Mutating an antibody Fv against CheW

The target is the purine-binding chemotaxis protein CheW from Clostridia.

Target sequence: MSEMNAVIFNLNDQLFGAEASQVFQIIRYQEPSKMPKMPRFIEGIINYRDTVLPVINLAKRFDLGDMDITKKTKILVTKLGEKYAGFIVSDVMEIMRFEEDEVEMAPSAVNVGTASYLRKIGKKGDRLYSIIDLENILNEAERKRLPASVEKA

Starting Fv, with heavy chain (HC) and light chain (LC) each numbered sequentially: VH: QVQLVQSGAEVKKPGASVKVSCKASGYSFDMVAFHWVRQAPGQGLEWMGRISPHMGYTKYAPRLQDRVTMTRDTSTSTVYMELSSLRSEDTAVYYCARFEGILIVDDPDEDYWGQGTTVTVSS VL: DVVMTQSPLSLPVTLGQPASISCKSSQSVNPKFFYSTLNWFQQRPGQSPRRLIYKISNRDSGVPDRFSGSGSGTDFTLKISRVEAEDVGVYYCMQQDLFSLTFGQGTRLEIK

Predicted starting complex, target first:
């Protein structure tokens, strides 16, 4: 396995990771404006640097319950196909480098009860981190429903 | 008011070790990272490494990784930097600093720096 | 390893006149990623450093608007539109990468 750099975050009390190469920006939570006729885990849109950014609640997406919004709440900005989106997380804990022997591919049995977005397992000391693929959080149909990323005049 | 207060000046002989403390006060000690930066007399700033207080994760500058160790004590809100096998070129002012620059938030909090700790290495 | 080169290293300036400090990096900054950025720091005589500019062009809280940062790729500039006496000190650029930081060698600003 090749080495990996991961952003470590929590959803409520559970730790997850995402490869740093998938995260463009980490910004403070902003209250979204609701969008009609979207899945519950799509909270709405925010204004980010003169562009419209749809935001997804990862705790709701993973069926981990509602997320308490606090001053620690962050949004991970990433690219989904040709569009940008934000992922709401409870807090960002750390950025870790996982060496080649500290990374394993997620076994298929681990995907029972989870979506296909769990790709790798990172091991650091006696801790394991579920590394999710942010680009696979939404399926193609869900991504098409997101507004285009446009610059506001 | 956030403050970073460092331990006092140290005089060491070559080959010894020094451990500098940095106590944070004025807000929660659960910030992402503290940095150590040193400045030799008449010289510029040199980043030595960082530690995440709540996770204990460390990353060191490659030039120093064999000699530097950073630790923390969450119960006293204190981070430590220990430098071993001291040489005369390690004579410097050692700063601890806190800023969210490693985990960039678009509107980061103000940076905070300790007052500096002078370490003198002489034979 | 990243090398940051500042010019000039010494910058005498007349009060009220502009000042400009250049910073060049051996490694390109890609600001679309959270971990790749360029900051500017000020160290006044006898004091600890403080950050002036984060993410290339954003002033920290409490930094006067006469300070501005700009640049892209490997070339960056800090400008002071009208130098004041309190601006005396050493200015450092710093490139941030995912796990490490690299400072430039510093530019000493002095009043003529």
């Amino acid at each position: 396995m090749s080495e990996m750099n991961a952003v470590i975050f929590n959803l409520n009390d559970q730790l997850f990771g995402a490869e740093a190469s998938q995260v463009f920006q980490i910004i403070r939570y902003q209250e979204p404006s609701k969008m009609p006729k979207m899945p519950r885990f799509i909270e709405g849109i925010i204004n980010y640097r003169d562009t419209v950014l749809p935001v997804i609640n990862l705790a709701k997406r993973f069926d981990l319950g509602d997320m308490d919004i606090t001053k620690k709440t962050k949004i991970l900005v990433t690219k989904l196909g040709e569009k940008y989106a934000g992922f709401i997380v409870s807090d960002v804990m750390e950025i870790m480098r996982f060496e080649e022997d500290e990374v394993e591919m997620a076994p298929s049995a681990v995907n029972v009860g989870t979506a296909s977005y769990l790709r790798k397992i990172g091991k650091k000391g006696d801790r394991l981190y579920s590394i999710i693929d942010l680009e696979n959080i939404l399926n193609e149909a869900e991504r098409k429903r997101l507004p285009a990323s446009v610059e506001k005049a | 008011q956030v403050q970073l207060v460092q331990s006092g000046a140290e005089v060491k002989k070559p080959g010894a070790s020094v451990k500098v403390s940095c106590k944070a006060s004025g807000y929660s000690f659960d910030m992402v990272a503290f940095h150590w930066v040193r400045q030799a007399p008449g010289q510029g700033l040199e980043w030595m490494g960082r530690i995440s207080p709540h996770m204990g994760y460390t990353k060191y500058a490659p030039r120093l990784q064999d000699r530097v160790t950073m630790t923390r004590d969450t119960s006293t809100s204190t981070v430590y930097m220990e430098l071993s096998s001291l040489r005369s070129e390690d004579t410097a002012v050692y700063y601890c600093a806190r800023f969210e620059g490693i985990l960039i938030v678009d509107d980061p909090d103000e940076d905070y720096w300790g007052q500096g700790t002078t370490v003198t290495v002489s034979s | 390893d990243v090398v940051m080169t500042q010019s000039p290293l010494s910058l005498p300036v007349t009060l009220g006149q502009p000042a400009s400090i250049s910073c060049k990096s051996s490694q390109s900054v890609n600001p679309k990623f959270f971990y790749s950025t360029l900051n500017w720091f000020q160290q006044r005589p006898g004091q600890s450093p403080r950050r002036l500019i984060y993410k290339i062009s954003n002033r920290d809280s409490g930094v006067p608007d006469r300070f501005s940062g700009s640049g892209s790729g490997t070339d960056f500039t800090l400008k002071i539109s009208r130098v004041e006496a309190e601006d005396v000190g050493v200015y450092y650029c710093m490139q941030q990468d995912l796990f490490s930081l690299t400072f430039g060698q510093g530019t000493r600003l002095e009043i003529k």

All structures and outcomes here are computed predictions, and none has been checked by experiment.

The first mutant, HC Met55→Phe, is predicted to bind about as well as the starting design. The methionine, in CDR-H2, rests against CheW Met93, Glu94 and Met96. Phenylalanine keeps these neighbours and also reaches CheW Leu15 and Arg127, but the wider contact brings no clear benefit. The starting design remains the current lead.

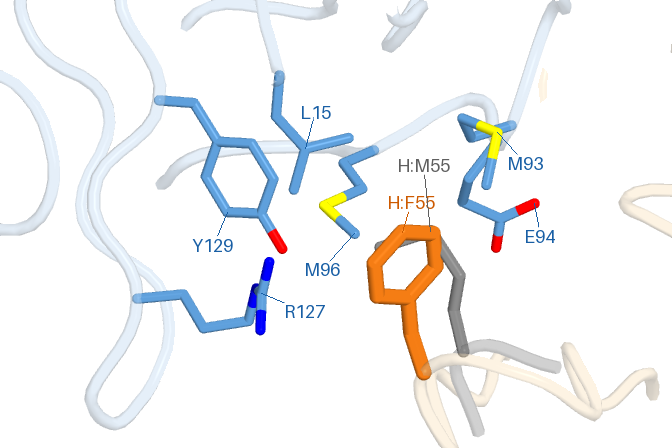
HC Met55→Phe, with the old side chain in gray, the new one in orange, and CheW residues including Leu15, Met93, Met96 and Arg127 in blue. Here and below, any dashes link polar atoms that lie close in one sampled model; the text goes by what most predictions agree on, which may be fewer bonds.

For HC Arg50→Lys, Ser52→Asp and Tyr57→Ser together, the predicted verdict is strongly destabilizing for binding. In the current lead, HC Arg50 forms a salt bridge with CheW Glu94, while HC Tyr57 lies against CheW Glu94 and Met96 and hydrogen-bonds to the backbone of Arg97. The mutant cannot be placed reliably on the target. Losing the ring and putting an acid near CheW Glu94 may both contribute.

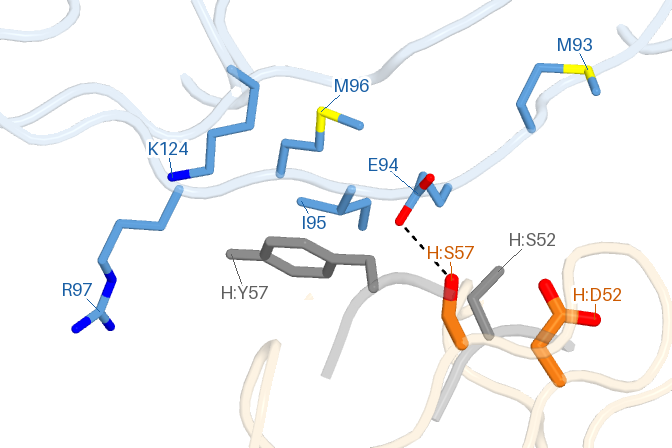
HC Tyr57→Ser and Ser52→Asp, shown with CheW Met93 through Arg97.

With HC Ile104→Val, interaction with the target is expected to be favoured, and this mutant becomes the current lead. Either side chain at this CDR-H3 position only grazes CheW Ile26. The gains appear at HC Asp106, which adds a backbone hydrogen bond with CheW Ile26 and a hydrogen bond to Tyr48. The smaller residue may let the loop settle differently.

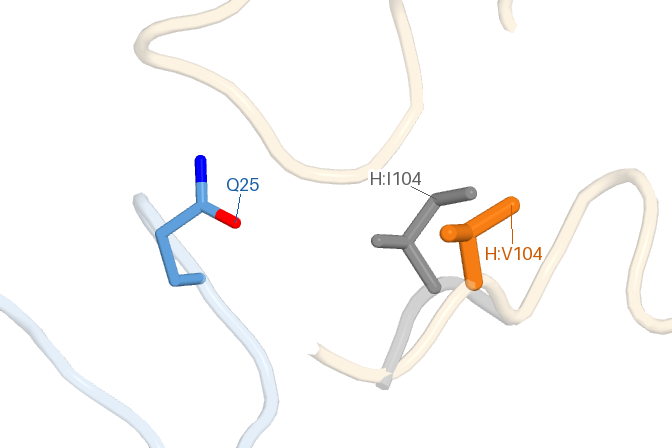
HC Ile104→Val, shown with CheW Gln25.

The mutant pairing HC Asp106→Tyr with LC Phe99→Trp is predicted to be a weaker binder. Tyrosine leans on CheW Arg28 and Lys74, giving up the aspartate's hydrogen bonds and its salt bridge with CheW Arg49. In CDR-L3, tryptophan keeps the phenylalanine's contacts with CheW Asn5, Ile95, Met96 and Arg97 and adds a hydrogen bond to Asn5. The lost polar network seems the likelier cause, though neither mutation is tested alone.

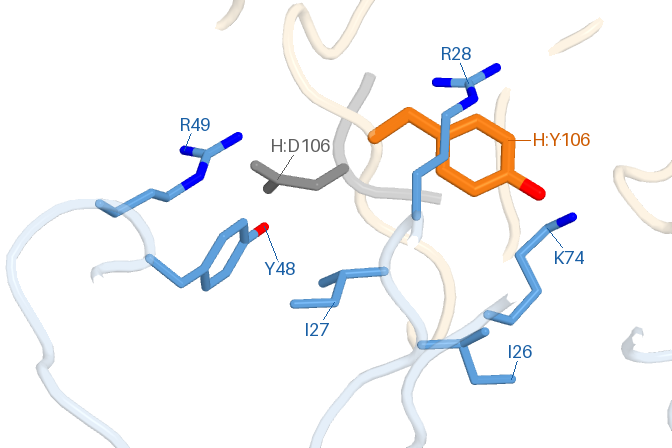
HC Asp106→Tyr, shown with CheW Ile26, Arg28, Tyr48, Arg49 and Lys74.

For HC Met31→Ser, the computed verdict is neutral for binding. The CDR-H1 methionine only brushes CheW Asp91, whereas serine hydrogen-bonds to the backbone of CheW Val92 and touches Met93. Meanwhile HC Asp106 loses its hydrogen bond to CheW Tyr48, so gain and loss may cancel. The mutation is not kept.

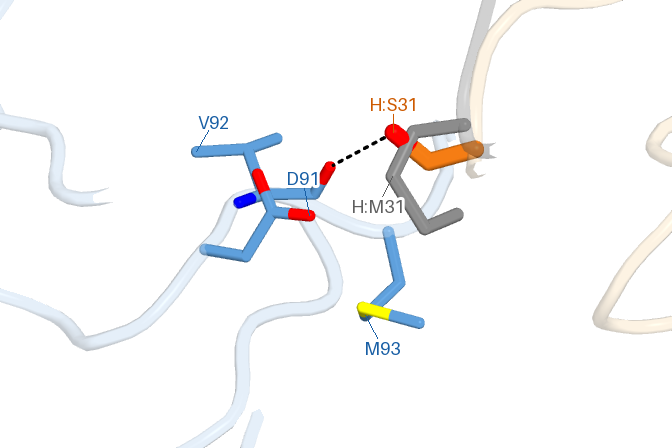
HC Met31→Ser, shown with CheW Asp91, Val92 and Met93.

With HC Asp107→Gly, interaction is expected to be strongly disfavoured. The aspartate's backbone hydrogen-bonds to CheW Arg28, while glycine merely skims CheW Arg49. Its neighbours also let go: HC Val105 leaves CheW Ile26, and HC Asp106 loses its hydrogen bonds to CheW Ile26 and Tyr48. Glycine probably loosens this stretch of CDR-H3, a reminder that even backbone contacts can depend on the side chain.

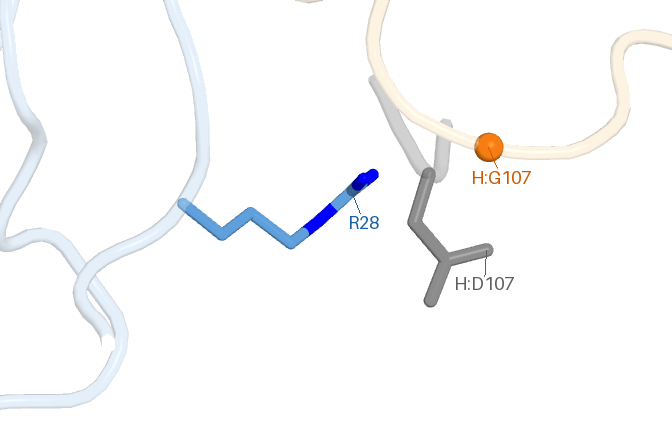
HC Asp107→Gly, shown with CheW Arg28.

The mutant combining HC Tyr57→Trp, HC Asp106→Tyr and LC Phe99→Tyr is modelled as a severely compromised binder. No dependable pose emerges, so the new contacts are unknown. It again removes the charge that pairs with CheW Arg49, and it enlarges rings that lie against CheW Met96, where they may no longer fit. The blame cannot be divided among the mutations.

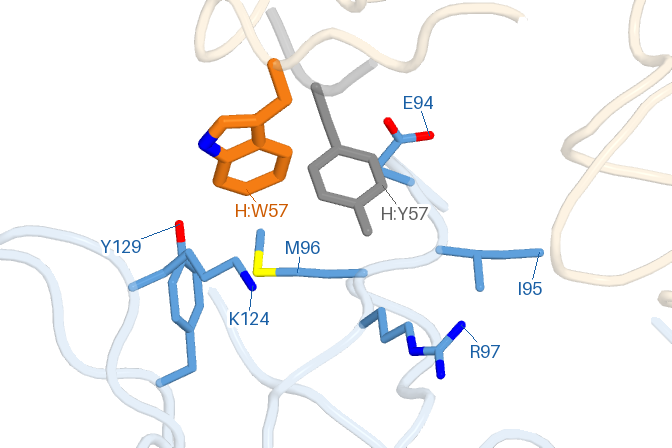
HC Tyr57→Trp, shown with CheW Glu94 through Arg97, Lys124 and Tyr129.

Taken together, HC Tyr57→Arg, HC Ile102→Lys and LC Phe34→Val are predicted to destabilize binding greatly. In the current lead, HC Ile102 touches CheW Ile95, and LC Phe34 of CDR-L1 sits in a largely nonpolar patch including CheW Val7, Ala20, Val23, Ile26 and Ile95. The mutant's placement is too uncertain to read. Plausibly, valine is too small for that patch and the new positive charges are poor substitutes for hydrophobic packing.

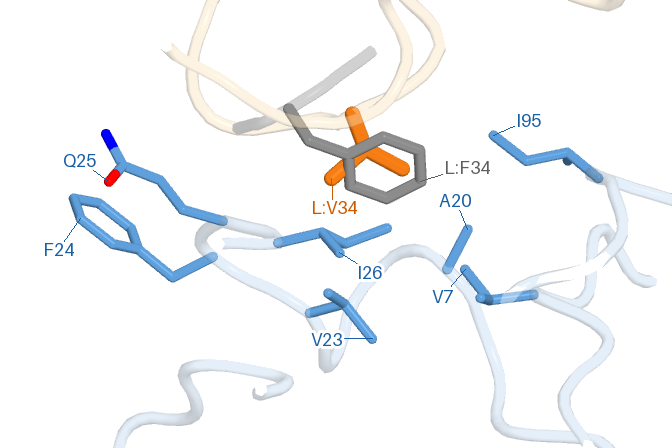
LC Phe34→Val, shown with CheW Val7, Ala20, Val23, Phe24, Ile26 and Ile95.

Under HC His54→Tyr, Met55→Gln and Asp107→Gln, interaction is expected to be heavily disfavoured. The original residues meet CheW at Met93, at Met96 and Tyr129, and at Arg28, respectively. A polar glutamine may suit the surface around CheW Met96 less well than methionine does, but without a trustworthy structure of the complex this remains a guess.

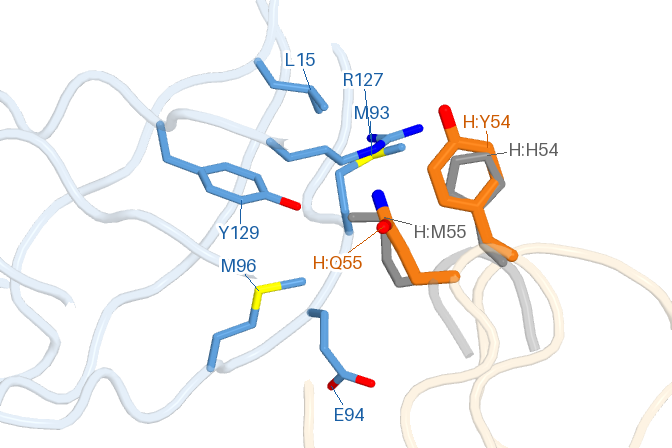
HC Met55→Gln and His54→Tyr, shown with CheW Met93, Glu94, Met96 and Tyr129.

The mutant carrying HC Asp30→Thr, His54→Ser and Gly101→Phe is predicted to be an improved binder and becomes the current lead. Where glycine made no lasting contact, phenylalanine lies against CheW Glu94 and Ile95. Serine trades the histidine's packing against CheW Met93 for a hydrogen bond to its backbone, and HC position 30 moves its glancing contact from CheW Lys72 to Asp91. The pose shifts, bringing HC Met31 onto CheW Lys74 and Val92 while HC Val105 and Asp106 lose contacts with CheW Ile26. Covering the nonpolar Ile95 of CheW is an appealing explanation, but the credit belongs to the set.

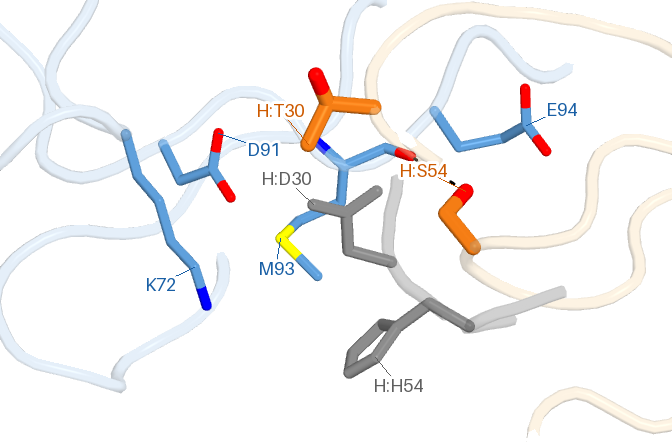
HC His54→Ser and Asp30→Thr, shown with CheW Lys72, Asp91, Met93 and Glu94.

For HC Arg50→Tyr with LC Leu98→Asp, the computed verdict is strongly destabilizing for binding. Tyrosine gives up the salt bridge with CheW Glu94 and hardly reaches Ile95. Aspartate exchanges the leucine's packing against CheW Asn5 and Ile95 for a hydrogen bond to Asn5 and a salt bridge with Arg97, and the pose moves. The new polar contacts apparently cannot repay the losses.

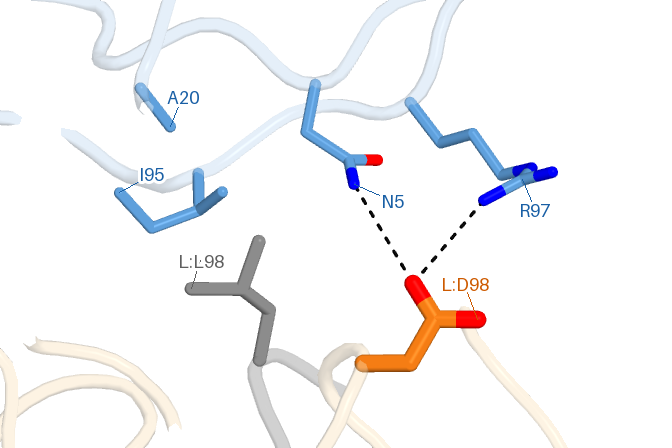
LC Leu98→Asp, shown with CheW Asn5, Ala20, Ile95 and Arg97.

With HC Met55→Ile, interaction is expected to be disfavoured. Both residues touch CheW Met93, Glu94 and Met96, and the visible loss is elsewhere, in the packing of LC Tyr35 against CheW Ser21, so the contacts explain little. Since phenylalanine is tolerated here in the starting design, the trouble may be isoleucine's branching close to the backbone.

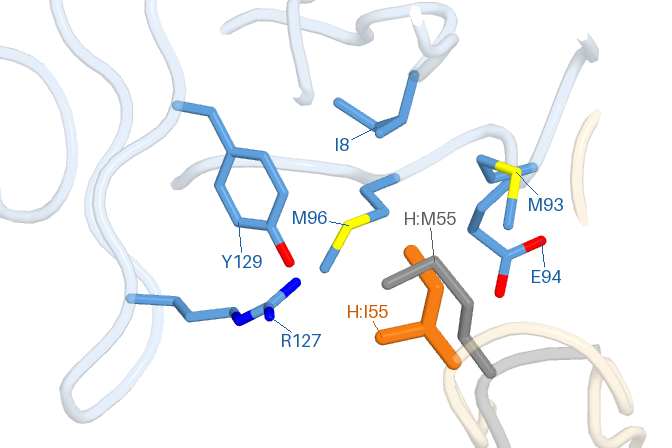
HC Met55→Ile, shown with CheW Ile8, Met93, Glu94 and Met96.

The mutant with HC Lys59→Asn, LC Phe33→Val and LC Tyr35→Ile is modelled as a poorer binder. None of the new residues holds a stable contact. Asparagine removes a positive charge near CheW Arg97, which might be expected to help. However, LC Phe33 had rested on CheW Phe24, and LC Tyr35 had both packed against CheW Ala20 and Ser21 and hydrogen-bonded to their backbone. Losing these rings probably outweighs any electrostatic relief.

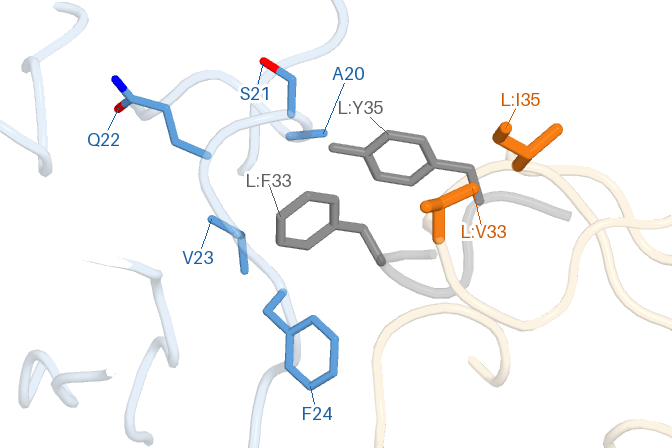
LC Tyr35→Ile and Phe33→Val, shown with CheW Ala20 through Phe24.

Together, HC Lys59→Arg, Phe101→Arg and Val104→Ile are predicted to destabilize binding sharply. HC Arg59 now touches CheW Arg97 but still carries the same charge as that residue. HC Arg101 abandons the ring's contacts with CheW Glu94 and Ile95. HC Ile104, still only brushing CheW Ile26, reverses an earlier improvement. Any of these could contribute.

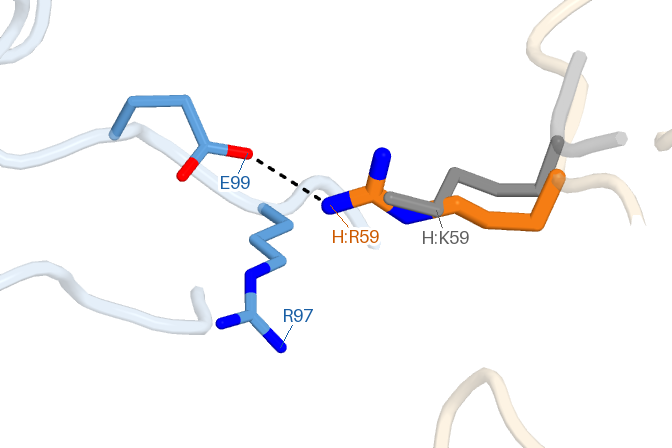
HC Lys59→Arg, shown with CheW Arg97 and Glu99.

Under HC Phe101→Val, HC Leu103→Phe and LC Leu98→Glu, interaction is expected to be strongly disfavoured. Valine keeps none of the ring's contacts. HC Leu103 had nestled against CheW Ile26 and Ile95 and paired with the backbone of Ile26, whereas phenylalanine only grazes CheW Gln25 and Ile26. Glutamate still touches CheW Ile95 but leaves Asn5, and the pose shifts. The result suggests that shape matters on this surface as well as hydrophobicity.

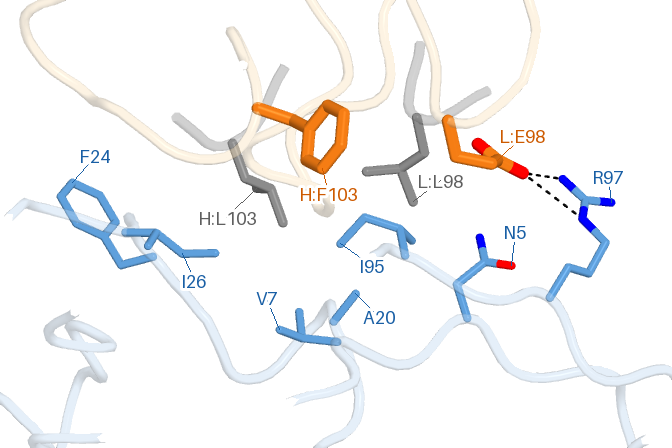
HC Leu103→Phe and LC Leu98→Glu, shown with CheW Asn5, Ile26, Ile95 and Arg97.

For HC Pro108→Asp with LC Ser36→Thr, the predicted verdict is stabilizing for binding, and this mutant becomes the current lead. Neither position has a persistent contact with CheW before or after, so direct contacts do not explain the gain. An effect on the shape of CDR-H3 or CDR-L1 is possible.

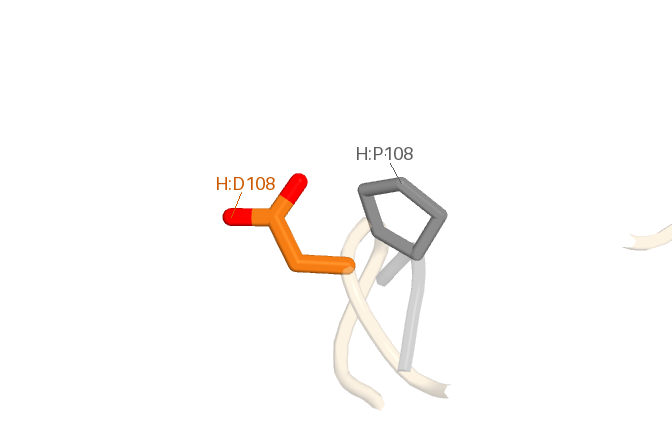
HC Pro108→Asp, with the previous binder superimposed on the new pose and no CheW residue near enough to draw.

With HC Met31→Ser and LC Leu38→Val, interaction is expected to be essentially unaffected, and neither mutation is kept. Serine replaces the methionine's packing against CheW Lys74 and Val92 with a hydrogen bond to the Val92 backbone, while LC position 38 makes no steady contact in either form. As before, HC position 31 appears to accept either way of meeting the target.

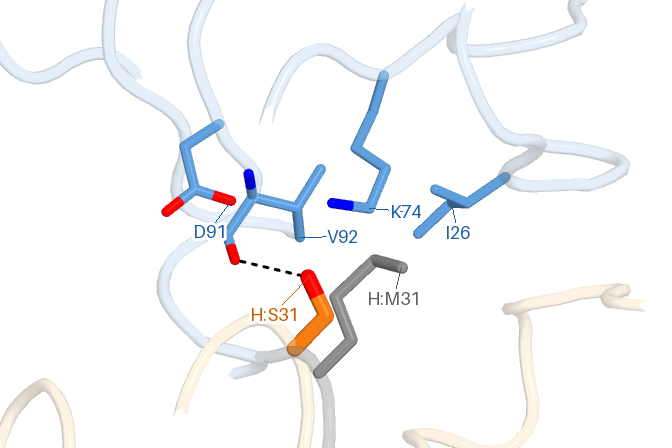
HC Met31→Ser, shown with CheW Ile26, Lys74, Asp91 and Val92.

The best design overall carries HC Asp30→Thr, His54→Ser, Gly101→Phe, Ile104→Val and Pro108→Asp, together with LC Ser36→Thr. It is predicted to bind far better than the starting Fv, and its interface is modelled with confidence.

Final sequence: VH: QVQLVQSGAEVKKPGASVKVSCKASGYSFTMVAFHWVRQAPGQGLEWMGRISPSMGYTKYAPRLQDRVTMTRDTSTSTVYMELSSLRSEDTAVYYCARFEFILVVDDDDEDYWGQGTTVTVSS VL: DVVMTQSPLSLPVTLGQPASISCKSSQSVNPKFFYTTLNWFQQRPGQSPRRLIYKISNRDSGVPDRFSGSGSGTDFTLKISRVEAEDVGVYYCMQQDLFSLTFGQGTRLEIK

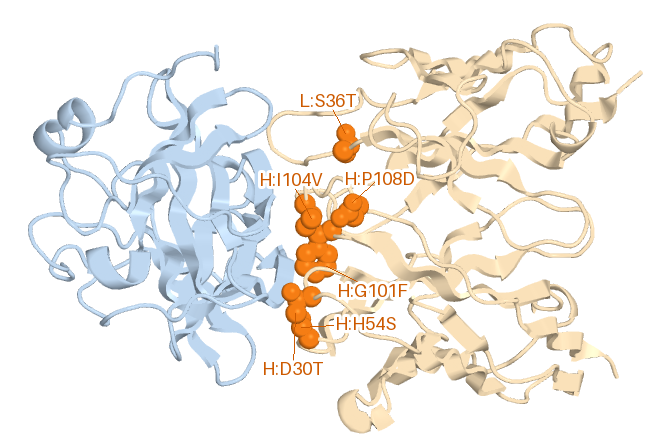
The whole final complex, with CheW in pale blue, the Fv in pale orange, and side chains that differ from the start as orange spheres.

The predictions favour a binder that covers the CheW strand from Asp91 to Arg97. Around CheW Ile95, they favour well-fitted hydrophobic side chains: rings at HC Phe101 and LC Phe99, and leucines at HC 103 and LC 98. CheW Glu94 is paired with the positive charge of HC Arg50 and a hydrogen bond from HC Ser52. HC Met55 and Tyr57 cover CheW Met96, with the tyrosine also bonding to the backbone of Arg97. Small hydroxyl residues, HC Thr30 and Ser54, reach CheW Asp91 and the Met93 backbone, while HC 31 tolerates methionine or serine.

Along CheW Ser21 to Arg28, the predictions favour backbone hydrogen bonds and a complementary charge. HC Leu103 and Val105 pair with the backbone of CheW Ile26, the acidic HC Asp106 meets CheW Arg28, and LC Tyr35 bonds to the backbone of CheW Ser21. Residues with little direct contact matter too, with valine preferred to isoleucine at HC 104 and the pair HC Asp108 and LC Thr36 worth keeping.

The clearest things to avoid, each computed as a single mutation, are glycine at HC 107 and isoleucine at HC 55. Less certainly, because the evidence comes from combined mutations, the predictions also argue against replacing HC Arg50, Tyr57 or Asp106, trimming the aromatic residues of CDR-L1, and putting charged side chains where hydrophobic ones cover CheW Ile95.